# A minibinder against a Frankiaceae prolyl aminopeptidase

The binder covers an exposed strand of prolyl aminopeptidase from Frankiaceae, along with the helices and loops on either side. This surface mixes acidic side chains with nonpolar ones, including a tryptophan in a loop. All structures and outcomes here are model predictions, and experiments might show something different.

Target sequence: MVLVHGARDQASSFDRVAEALGGIDVISYDRRGWGESPAWDGAHAGIAGHTDDLLAIVGDRPATVVGHSWGGHVAVAAAIRRPDLIMSVGLWETAIQWAPWWPVEHRQLIIDAVERVKRKPPGTPQQDRERTLFVAEATEMMSPPYDLARLKVGCIAGYGTGPYPLFGPGVRAFAELMGVELFELPDATHMAHRENPEDFARFVRRAIALGQPTGAS

Starting binder, 90 residues: MSAKEEMLAALRILLRGLGLAATARIEVLKATDTILLAKVYFIKDGKRKVGKAKVTRTKPKERPNLTIFAIILKVDGYKQRLRIFPWENG

The predicted pose of the binder on its target:
């Protein structure tokens, strides 16, 4: 299976999740432009380029993909393009921010965060690169990056109930509208893959189970 | 499969994810049971390039059926990483 990180993150953030997934082969990788250095070609990949990279890593071996935050968009786009290779998807707190049923308050917070980042004075070269990528990724999701109705593989949507459950209402609406499995993690935050790796591993196991032939569901 | 062969297979997964697999040639500089150092020669945008690769292979004592591969490729001061967590199924 493959783990895809979100904005402002890197492959190693899943190390403890991968170790908790005993007996399951895991790959994680730095998405273009994220991690310790920029993409070696310097270009922003967009959803299409990030999907190309994921499918190249999957190769000809069918896999479940779990995406954290923005990484969930890459998982969905891959599953729409290659439902023969992507067996199922797990989406941890992935905002469907272009959808009219996504909570307007959450969409506005994302817009406000983008505007704050745009107004920041110049920082280090790494800070400026990461800011540019954050703005580009968030802006791309303000319009439909893919046709969500074309998602045909098994899907599970997860969120944490922490003291400020920003994603909860939107993730619940997504699960109800799309008829997908909902996964609620008590007291978890957006950063559950770092803070609660054993619990996040249970979410990943549920996603894997959706991609397997059922002898008796 | 030898430790060297495993680490080379892991490096090829990263090269495939970067779109380099078709043109890449790997020159191994050093290989032990835990470390592979290599040069990777490839073509990008019609230009010949060389990168430095490091693969580490770790068997955590508490997880005897797990082998962890960490792959780093450095090209022109840029660094790309991939991590692989295969389990021996017996």
């Amino acid at each position: 299976m493959v783990l895809v990180h979100g904005a402002r993150d890197q492959a190693s953030s899943f190390d403890r999740v991968a170790e908790a997934l005993g007996g399951i082969d895991v790959i994680s990788y730095d998405r273009r432009g994220w991690g310790e250095s920029p993409a070696w070609d310097g270009a922003h990949a967009g959803i299409a380029g990030h999907t190309d990279d994921l499918l190249a890593i999957v190769g000809d071996r069918p896999a479940t993909v779990v995406g954290h935050s923005w990484g969930g968009h890459v998982a969905v786009a891959a599953a729409i393009r290659r439902p023969d290779l992507i067996m199922s998807v797990g989406l941890w707190e992935t905002a469907i921010q272009w959808a009219p049923w996504w909570p307007v308050e959450h969409r506005q917070l994302i817009i406000d965060a983008v505007e704050r980042v745009k107004r920041k004075p110049p920082g280090t070269p790494q800070q400026d690169r990461e800011r540019t990528l954050f703005v580009a990724e968030a802006t791309e999701m303000m319009s439909p990056p893919y046709d969500l109705a074309r998602l045909k593989v098994g899907c599970i949507a997860g969120y944490g109930t922490g003291p400020y459950p920003l994603f909860g209402p939107g993730v619940r609406a997504f699960a109800e509208l799309m008829g997908v499995e909902l996964f609620e993690l008590p007291d978890a935050t957006h950063m559950a893959h770092r803070e609660n790796p054993e619990d996040f591993a249970r979410f990943v196991r549920r996603a894997i189970a959706l991609g397997q032939p059922t002898g008796a569901s | 499969m030898s430790a060297k062969e495993e680490m080379l297979a892991a490096l090829r997964i990263l090269l495939r994810g970067l779109g380099l697999a078709a043109t890449a040639r790997i020159e191994v500089l050093k290989a032990t049971d835990t470390i592979l150092l290599a040069k990777v020669y490839f073509i990008k945008d019609g230009k010949r390039k060389v990168g430095k690769a490091k693969v580490t292979r770790t068997k955590p004592k508490e997880r005897p059926n797990l082998t962890i591969f960490a792959i780093i490729l450095k090209v022109d001061g840029y660094k790309q990483r991939l991590r692989i967590f295969p389990w021996e199924n017996g």

In the starting model, the binder's fifth strand runs along the target strand, with backbone hydrogen bonds from binder Arg81, Arg83 and Phe85 to target Asp30, Ser28 and Val26, respectively. Each round applies script-chosen mutations to the incumbent, the best binder so far.

## The paired strand and its surroundings

Round 1 makes R63K in a binder loop, where Arg63 lies against target Glu19, forms a salt bridge with it and hydrogen-bonds to its backbone. Relative to the starting design, predicted affinity is raised, and the variant becomes the incumbent. Lys63 keeps the packing and the hydrogen bond but lacks the salt bridge, so the contacts do not explain the gain.

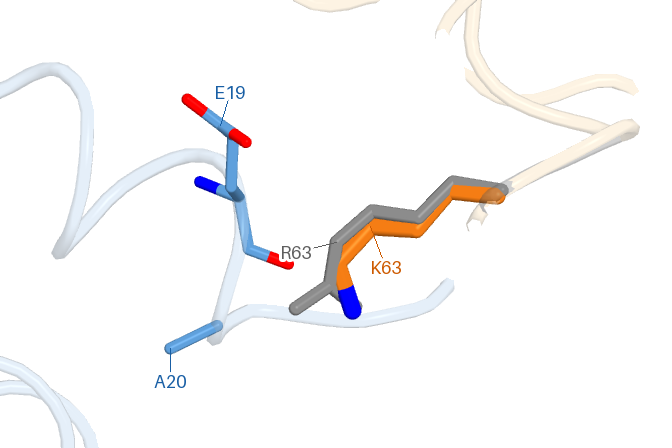
R63K beside target Glu19 and Ala20, with the old side chain in gray, the new one in orange and target residues in blue. Dashes in these pictures mark polar contacts in a single prediction; some don't hold up in repeat predictions, and the text doesn't count them.

Round 2 is K74E+Y78H+L82M. Binder Lys74, in the fourth strand, has no lasting contact with the target. In the fifth, Tyr78 rests on target Pro38 and Trp40, and Leu82 on target Ile27, Tyr29 and Ile57. Carrying these mutations, the modelled complex appears more stable than the incumbent, and all three are kept.

Glu74 also stays off the target, His78 retains only Pro38, and Met82 has the same partners as leucine. Binder Trp87 loses contact with target Leu21. Flexible methionine may fit the nonpolar patch better, but no single mutation can be credited.

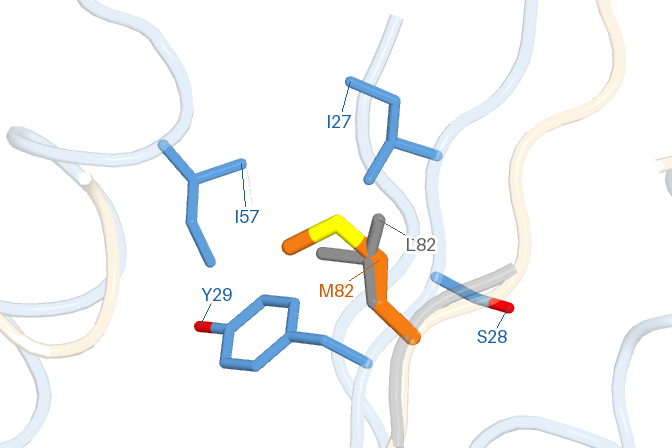
L82M among target Ile27, Ser28, Tyr29 and Ile57.

Round 3 is F42E+R81L+R83D. Binder Phe42, in the second strand, touches target Trp40. Besides their backbone pairing, Arg81 lies against target Asp30 and Glu36, while Arg83 covers target Ala11, Ser12 and Asp15, forming a salt bridge with the last. The sequence containing these mutations is predicted to bind far more loosely and is dropped.

No reliable bound arrangement emerges. Removing two positive charges from an acidic surface and placing a carboxylate near target Asp15 is a plausible cause, although the lost aromatic ring may also matter.

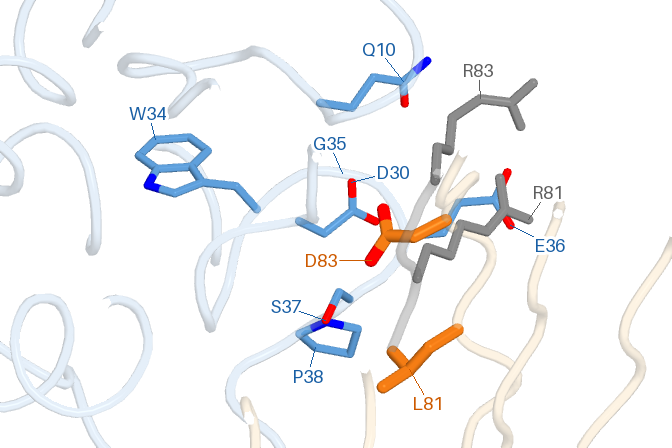
R83D and R81L laid onto the incumbent's pose, near target Gln10, Asp30, Glu36 and Ser37.

## The flanks of the interface

Round 4 makes L20F in a binder loop, where Leu20 leans on target Trp40. As a variant of the incumbent, it is predicted to be about equally effective, and leucine stays. Phe20 meets the same tryptophan, and binder Trp87 regains a contact with target Leu21. An aromatic ring seems to add little to what leucine already supplies.

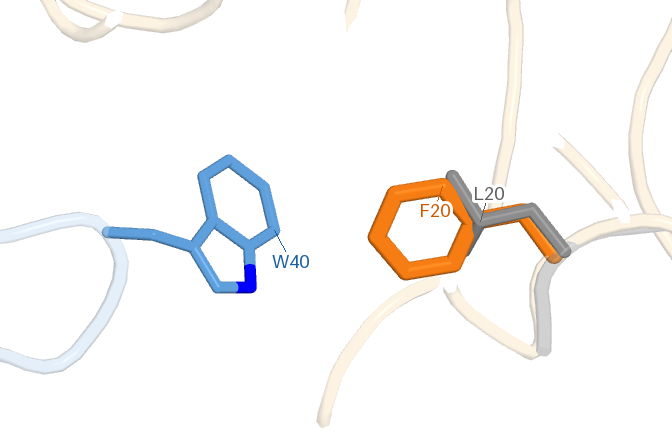
L20F next to target Trp40.

Round 5 makes I13L in the binder's first helix, where Ile13 only grazes target Ile27 and Ile57. Computed binding remains comparable, and the incumbent stands. Leu13 sits more fully against both isoleucines. Binder Phe85 gains target Glu19, while binder Arg83 loses its packing against target Asp15. These small shifts may offset one another.

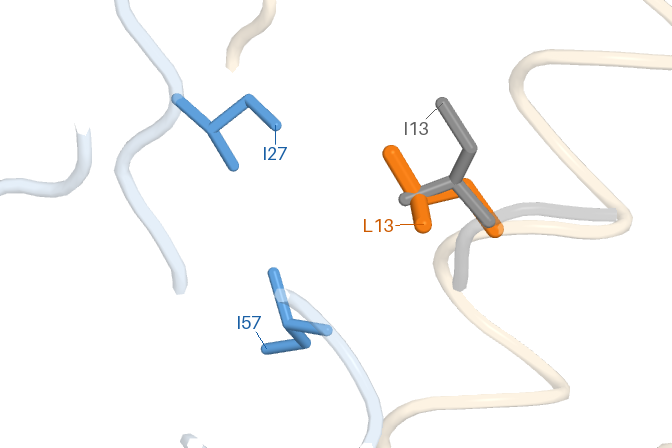
I13L with target Ile27 and Ile57.

Round 6 makes I68L in the fourth strand, where Ile68 is just within reach of target Glu19. The mutation does not appreciably alter predicted binding and is not kept. Leu68 has no persistent target contact. Binder Leu66 settles against target Glu19, and binder Trp87 loses its hydrogen bond to the backbone of target Ile24. Position 68 is probably too peripheral for so mild a swap to matter.

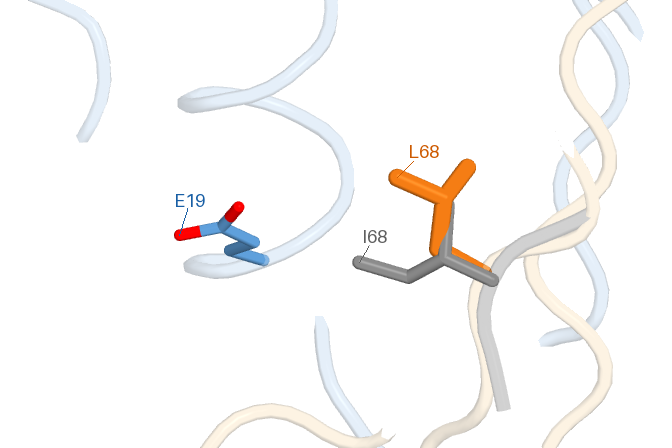
I68L and target Glu19.

## Side chains along the paired strand

Round 7 is I13E+F42A+R83L. It replaces the binder residues that brush target Ile27 and Ile57, rest on target Trp40 and form the salt bridge to target Asp15, respectively. Relative to the incumbent, predicted affinity is greatly lowered, and the variant is discarded.

The binder cannot be placed with confidence. A charge beside nonpolar residues, a missing ring and a lost salt bridge could each contribute, and this round cannot separate them.

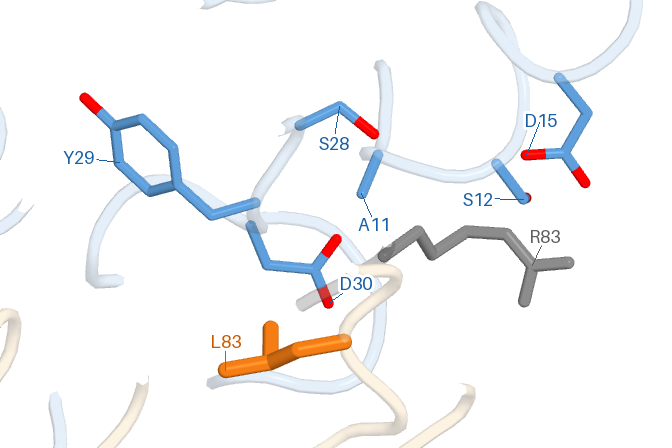
R83L superimposed on the incumbent's pose, near target Ala11, Ser12, Asp15 and Ser28.

Round 8 is F85W. Binder Phe85 lies across target Asp15, Ala18 and Val26 and pairs with the Val26 backbone. With tryptophan here, the modelled complex appears less stable, so phenylalanine stays. Trp85 keeps those contacts and adds target Glu19, but binder Arg83 loses target Ala11. The larger ring may disturb this arginine, its neighbour on the same face of the strand.

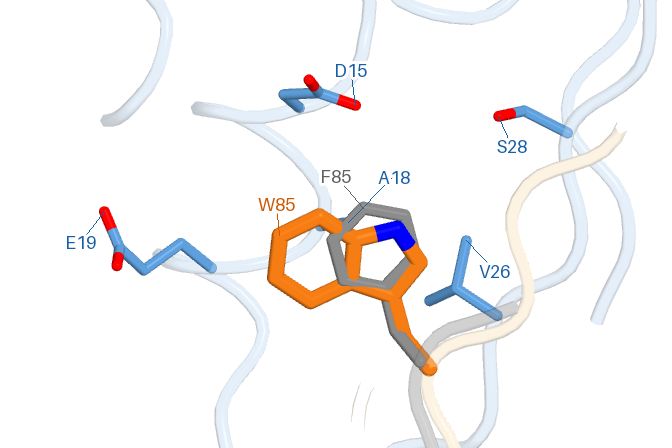
F85W against target Asp15, Ala18, Glu19, Val26 and Ser28.

Round 9 is R83Q, changing only the arginine that spans target Ala11, Ser12 and Asp15. This sequence is expected to bind more loosely and is set aside. Gln83 still pairs with the backbone of target Ser28 and hydrogen-bonds to Asp15, but the salt bridge and packing are gone. A neutral hydrogen bond apparently cannot replace arginine's charge and reach, which also fits the losses in rounds 3 and 7.

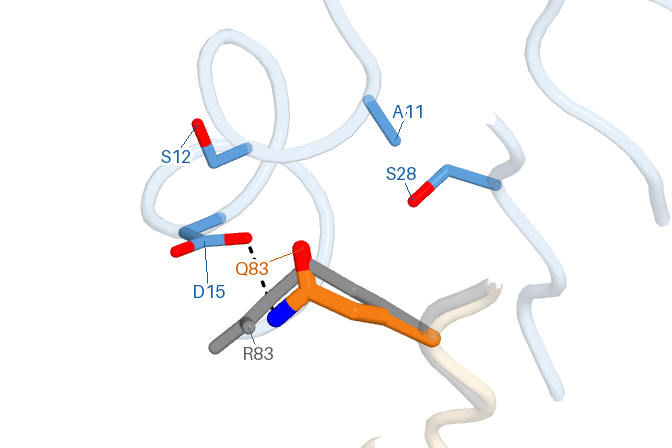
R83Q with target Ala11, Ser12, Asp15 and Ser28.

Round 10 is R81F. Binder Arg81 pairs with the backbone of target Asp30 and lies against both that residue and target Glu36. The variant is a weaker binder in the prediction, and arginine is retained. Phe81 makes the same contacts, although binder Val75 comes away from target Trp40. The likely reason is electrostatic: two carboxylates should favor a positive neighbour over a nonpolar one, even without a steady salt bridge.

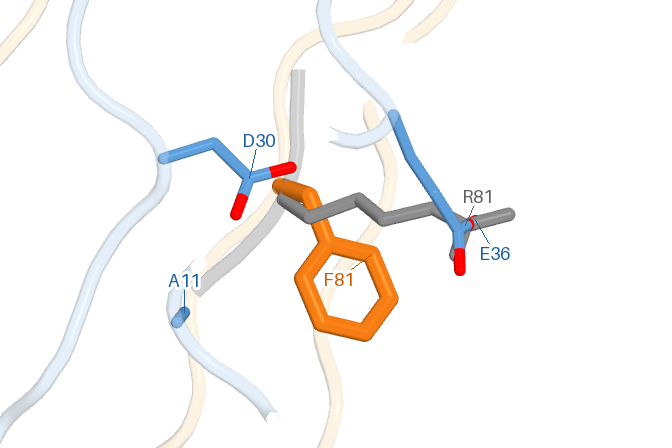
R81F near target Ala11, Asp30 and Glu36.

## The nonpolar patch and target Trp40

Round 11 is M82N, at the methionine resting on target Ile27, Tyr29 and Ile57. Predicted binding deteriorates sharply, and the incumbent stands. There is no dependable pose from which to read contacts. Asparagine is shorter and polar, so it probably covers the patch poorly and would have to shed water with few hydrogen bonds in return.

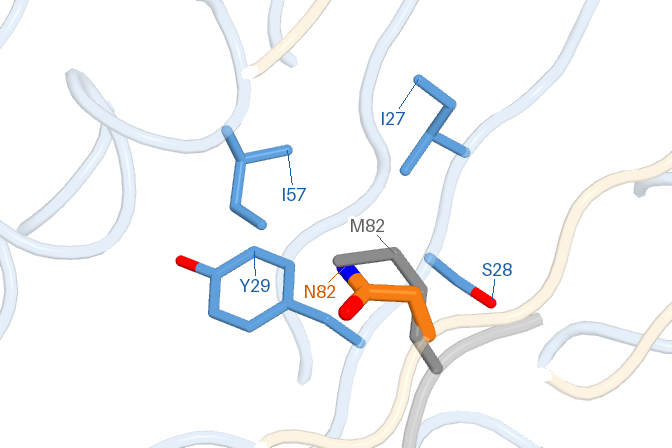
M82N with target Ile27, Ser28, Tyr29 and Ile57.

Round 12 is L20F+F42V+M82L. Binder Leu20 and Phe42 both touch target Trp40, while Met82 occupies the nonpolar patch. Together the mutations reduce computed binding, and none is carried forward.

Leu82 keeps methionine's partners, but neither Phe20 nor Val42 holds a target contact, and binder Val75 also leaves Trp40. Binder His78 shifts from target Pro38 to Ala39. Uncovering the tryptophan is a plausible cost. Since L20F alone is about neutral, suspicion falls on F42V, M82L or the combination.

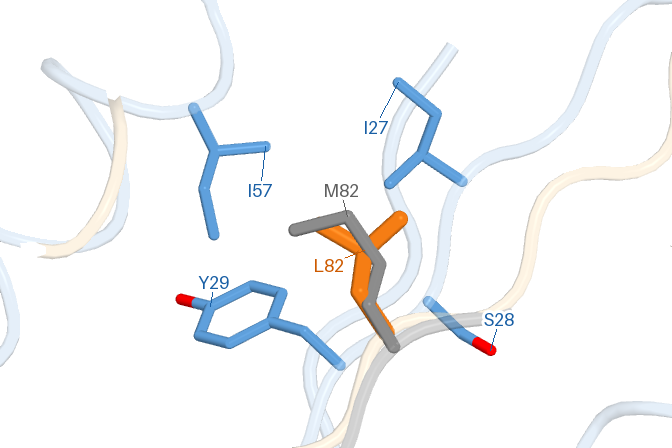
M82L beside target Ile27, Ser28, Tyr29 and Ile57.

## The target loops at either end of the strand

Round 13 makes L66R in the fourth strand, where Leu66 has only a glancing contact with target Glu19. Predicted affinity is neither clearly raised nor lowered, and leucine stays. Arg66 hydrogen-bonds to the backbones of target Ala18, Leu21 and Ile24, while binder Trp87 loses its hydrogen bond and packing with Ile24. The new bonds seem to be traded for existing ones.

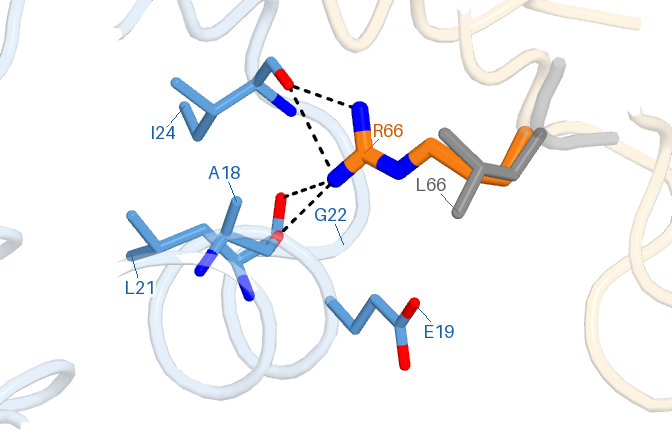
L66R near target Ala18, Glu19, Leu21, Gly22 and Ile24.

Round 14 makes P86K in the fifth strand, where Pro86 scarcely reaches target Asp25. Carrying this mutation, the modelled complex appears far more stable, and the variant becomes the incumbent.

Lys86 now lies against Asp25. Binder Phe85 exchanges its packing against target Val26 for Glu19, and binder Lys79 loses its backbone hydrogen bond to target Ser37. A positive charge near Asp25 may help, although no salt bridge is seen. Removing proline, which restricts the backbone and lacks an amide hydrogen, may also let the strand sit better. This round cannot distinguish the two effects.

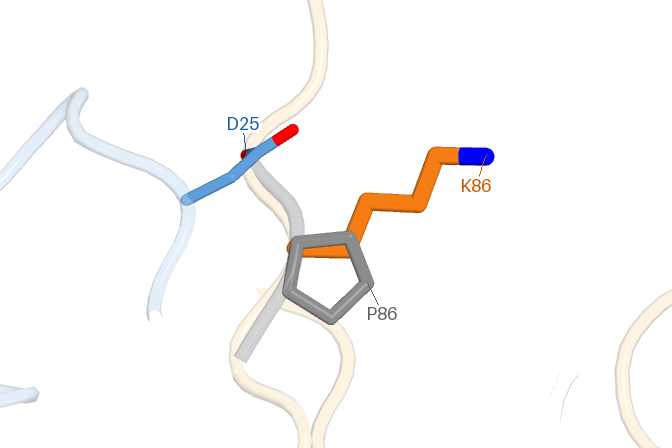
P86K next to target Asp25.

Round 15 is Q80S, in the same strand, where Gln80 skims target Asp30, Glu36 and Trp40. The sequence is predicted to bind about as tightly as the incumbent and is not adopted. Ser80 makes similarly faint contact with target Ser37 and Pro38, suggesting that neither side chain contributes much.

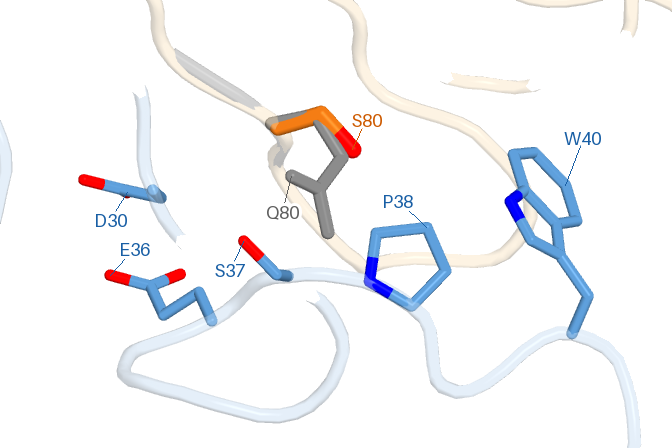
Q80S among target Asp30, Glu36, Ser37, Pro38 and Trp40.

Round 16 makes L73F in the fourth strand, where Leu73 has no sustained contact with the target. The variant is computed to be a similarly effective binder, and the incumbent stands. Phe73 does not engage the target either, which probably explains the result. Elsewhere, binder Lys79 recovers its bond to target Ser37, and binder Arg83 loses target Ala11.

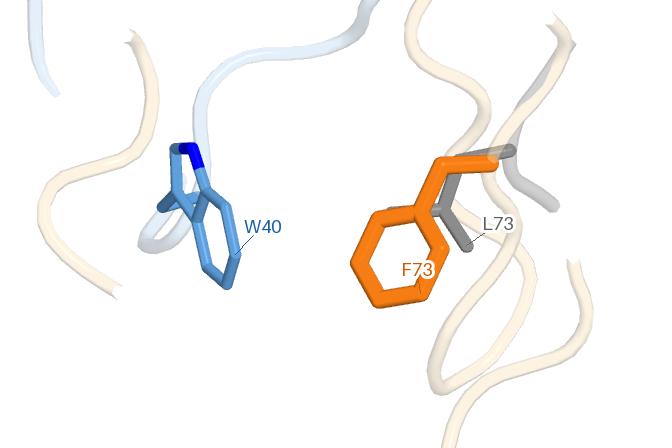
L73F shown with target Trp40.

## The whole interface

The best design carries R63K+K74E+Y78H+L82M+P86K. It is predicted to bind far better than the starting design, and its interface is modelled with confidence.

Final binder: MSAKEEMLAALRILLRGLGLAATARIEVLKATDTILLAKVYFIKDGKRKVGKAKVTRTKPKEKPNLTIFAIILEVDGHKQRMRIFKWENG

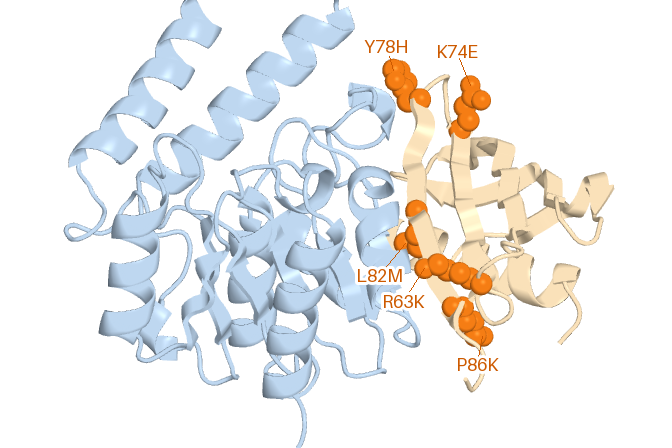
The final complex, with the target in pale blue, the binder in pale orange and side chains that differ from the start as orange spheres.

The predictions favor a binder strand, positions 81 to 87, that pairs with the target backbone and matches the chemistry on each side. Arginine suits position 81, near target Asp30, and position 83, where it forms a salt bridge with target Asp15. Position 82 calls for a nonpolar side chain such as methionine against target Ile27, Tyr29 and Ile57, supported by binder Ile84. Phenylalanine is preferred to tryptophan at 85, and lysine is strongly preferred to proline at 86, beside target Asp25.

Binder Trp87 covers the target loop at Gly22 to Asp25, and binder Arg16 bonds to the backbones of target Ala56 and Ile57, although neither is tested by mutation. Lysine is favored over arginine at binder position 63, and nonpolar cover for target Trp40, supplied by binder Leu20 and Val75, appears worth keeping.

The predictions argue against removing the positive charges at 81 and 83, putting a short polar residue at 82 or enlarging the ring at 85. They show little benefit from swaps at the flanks that leave contacts much the same, or from new hydrogen bonds that displace existing ones.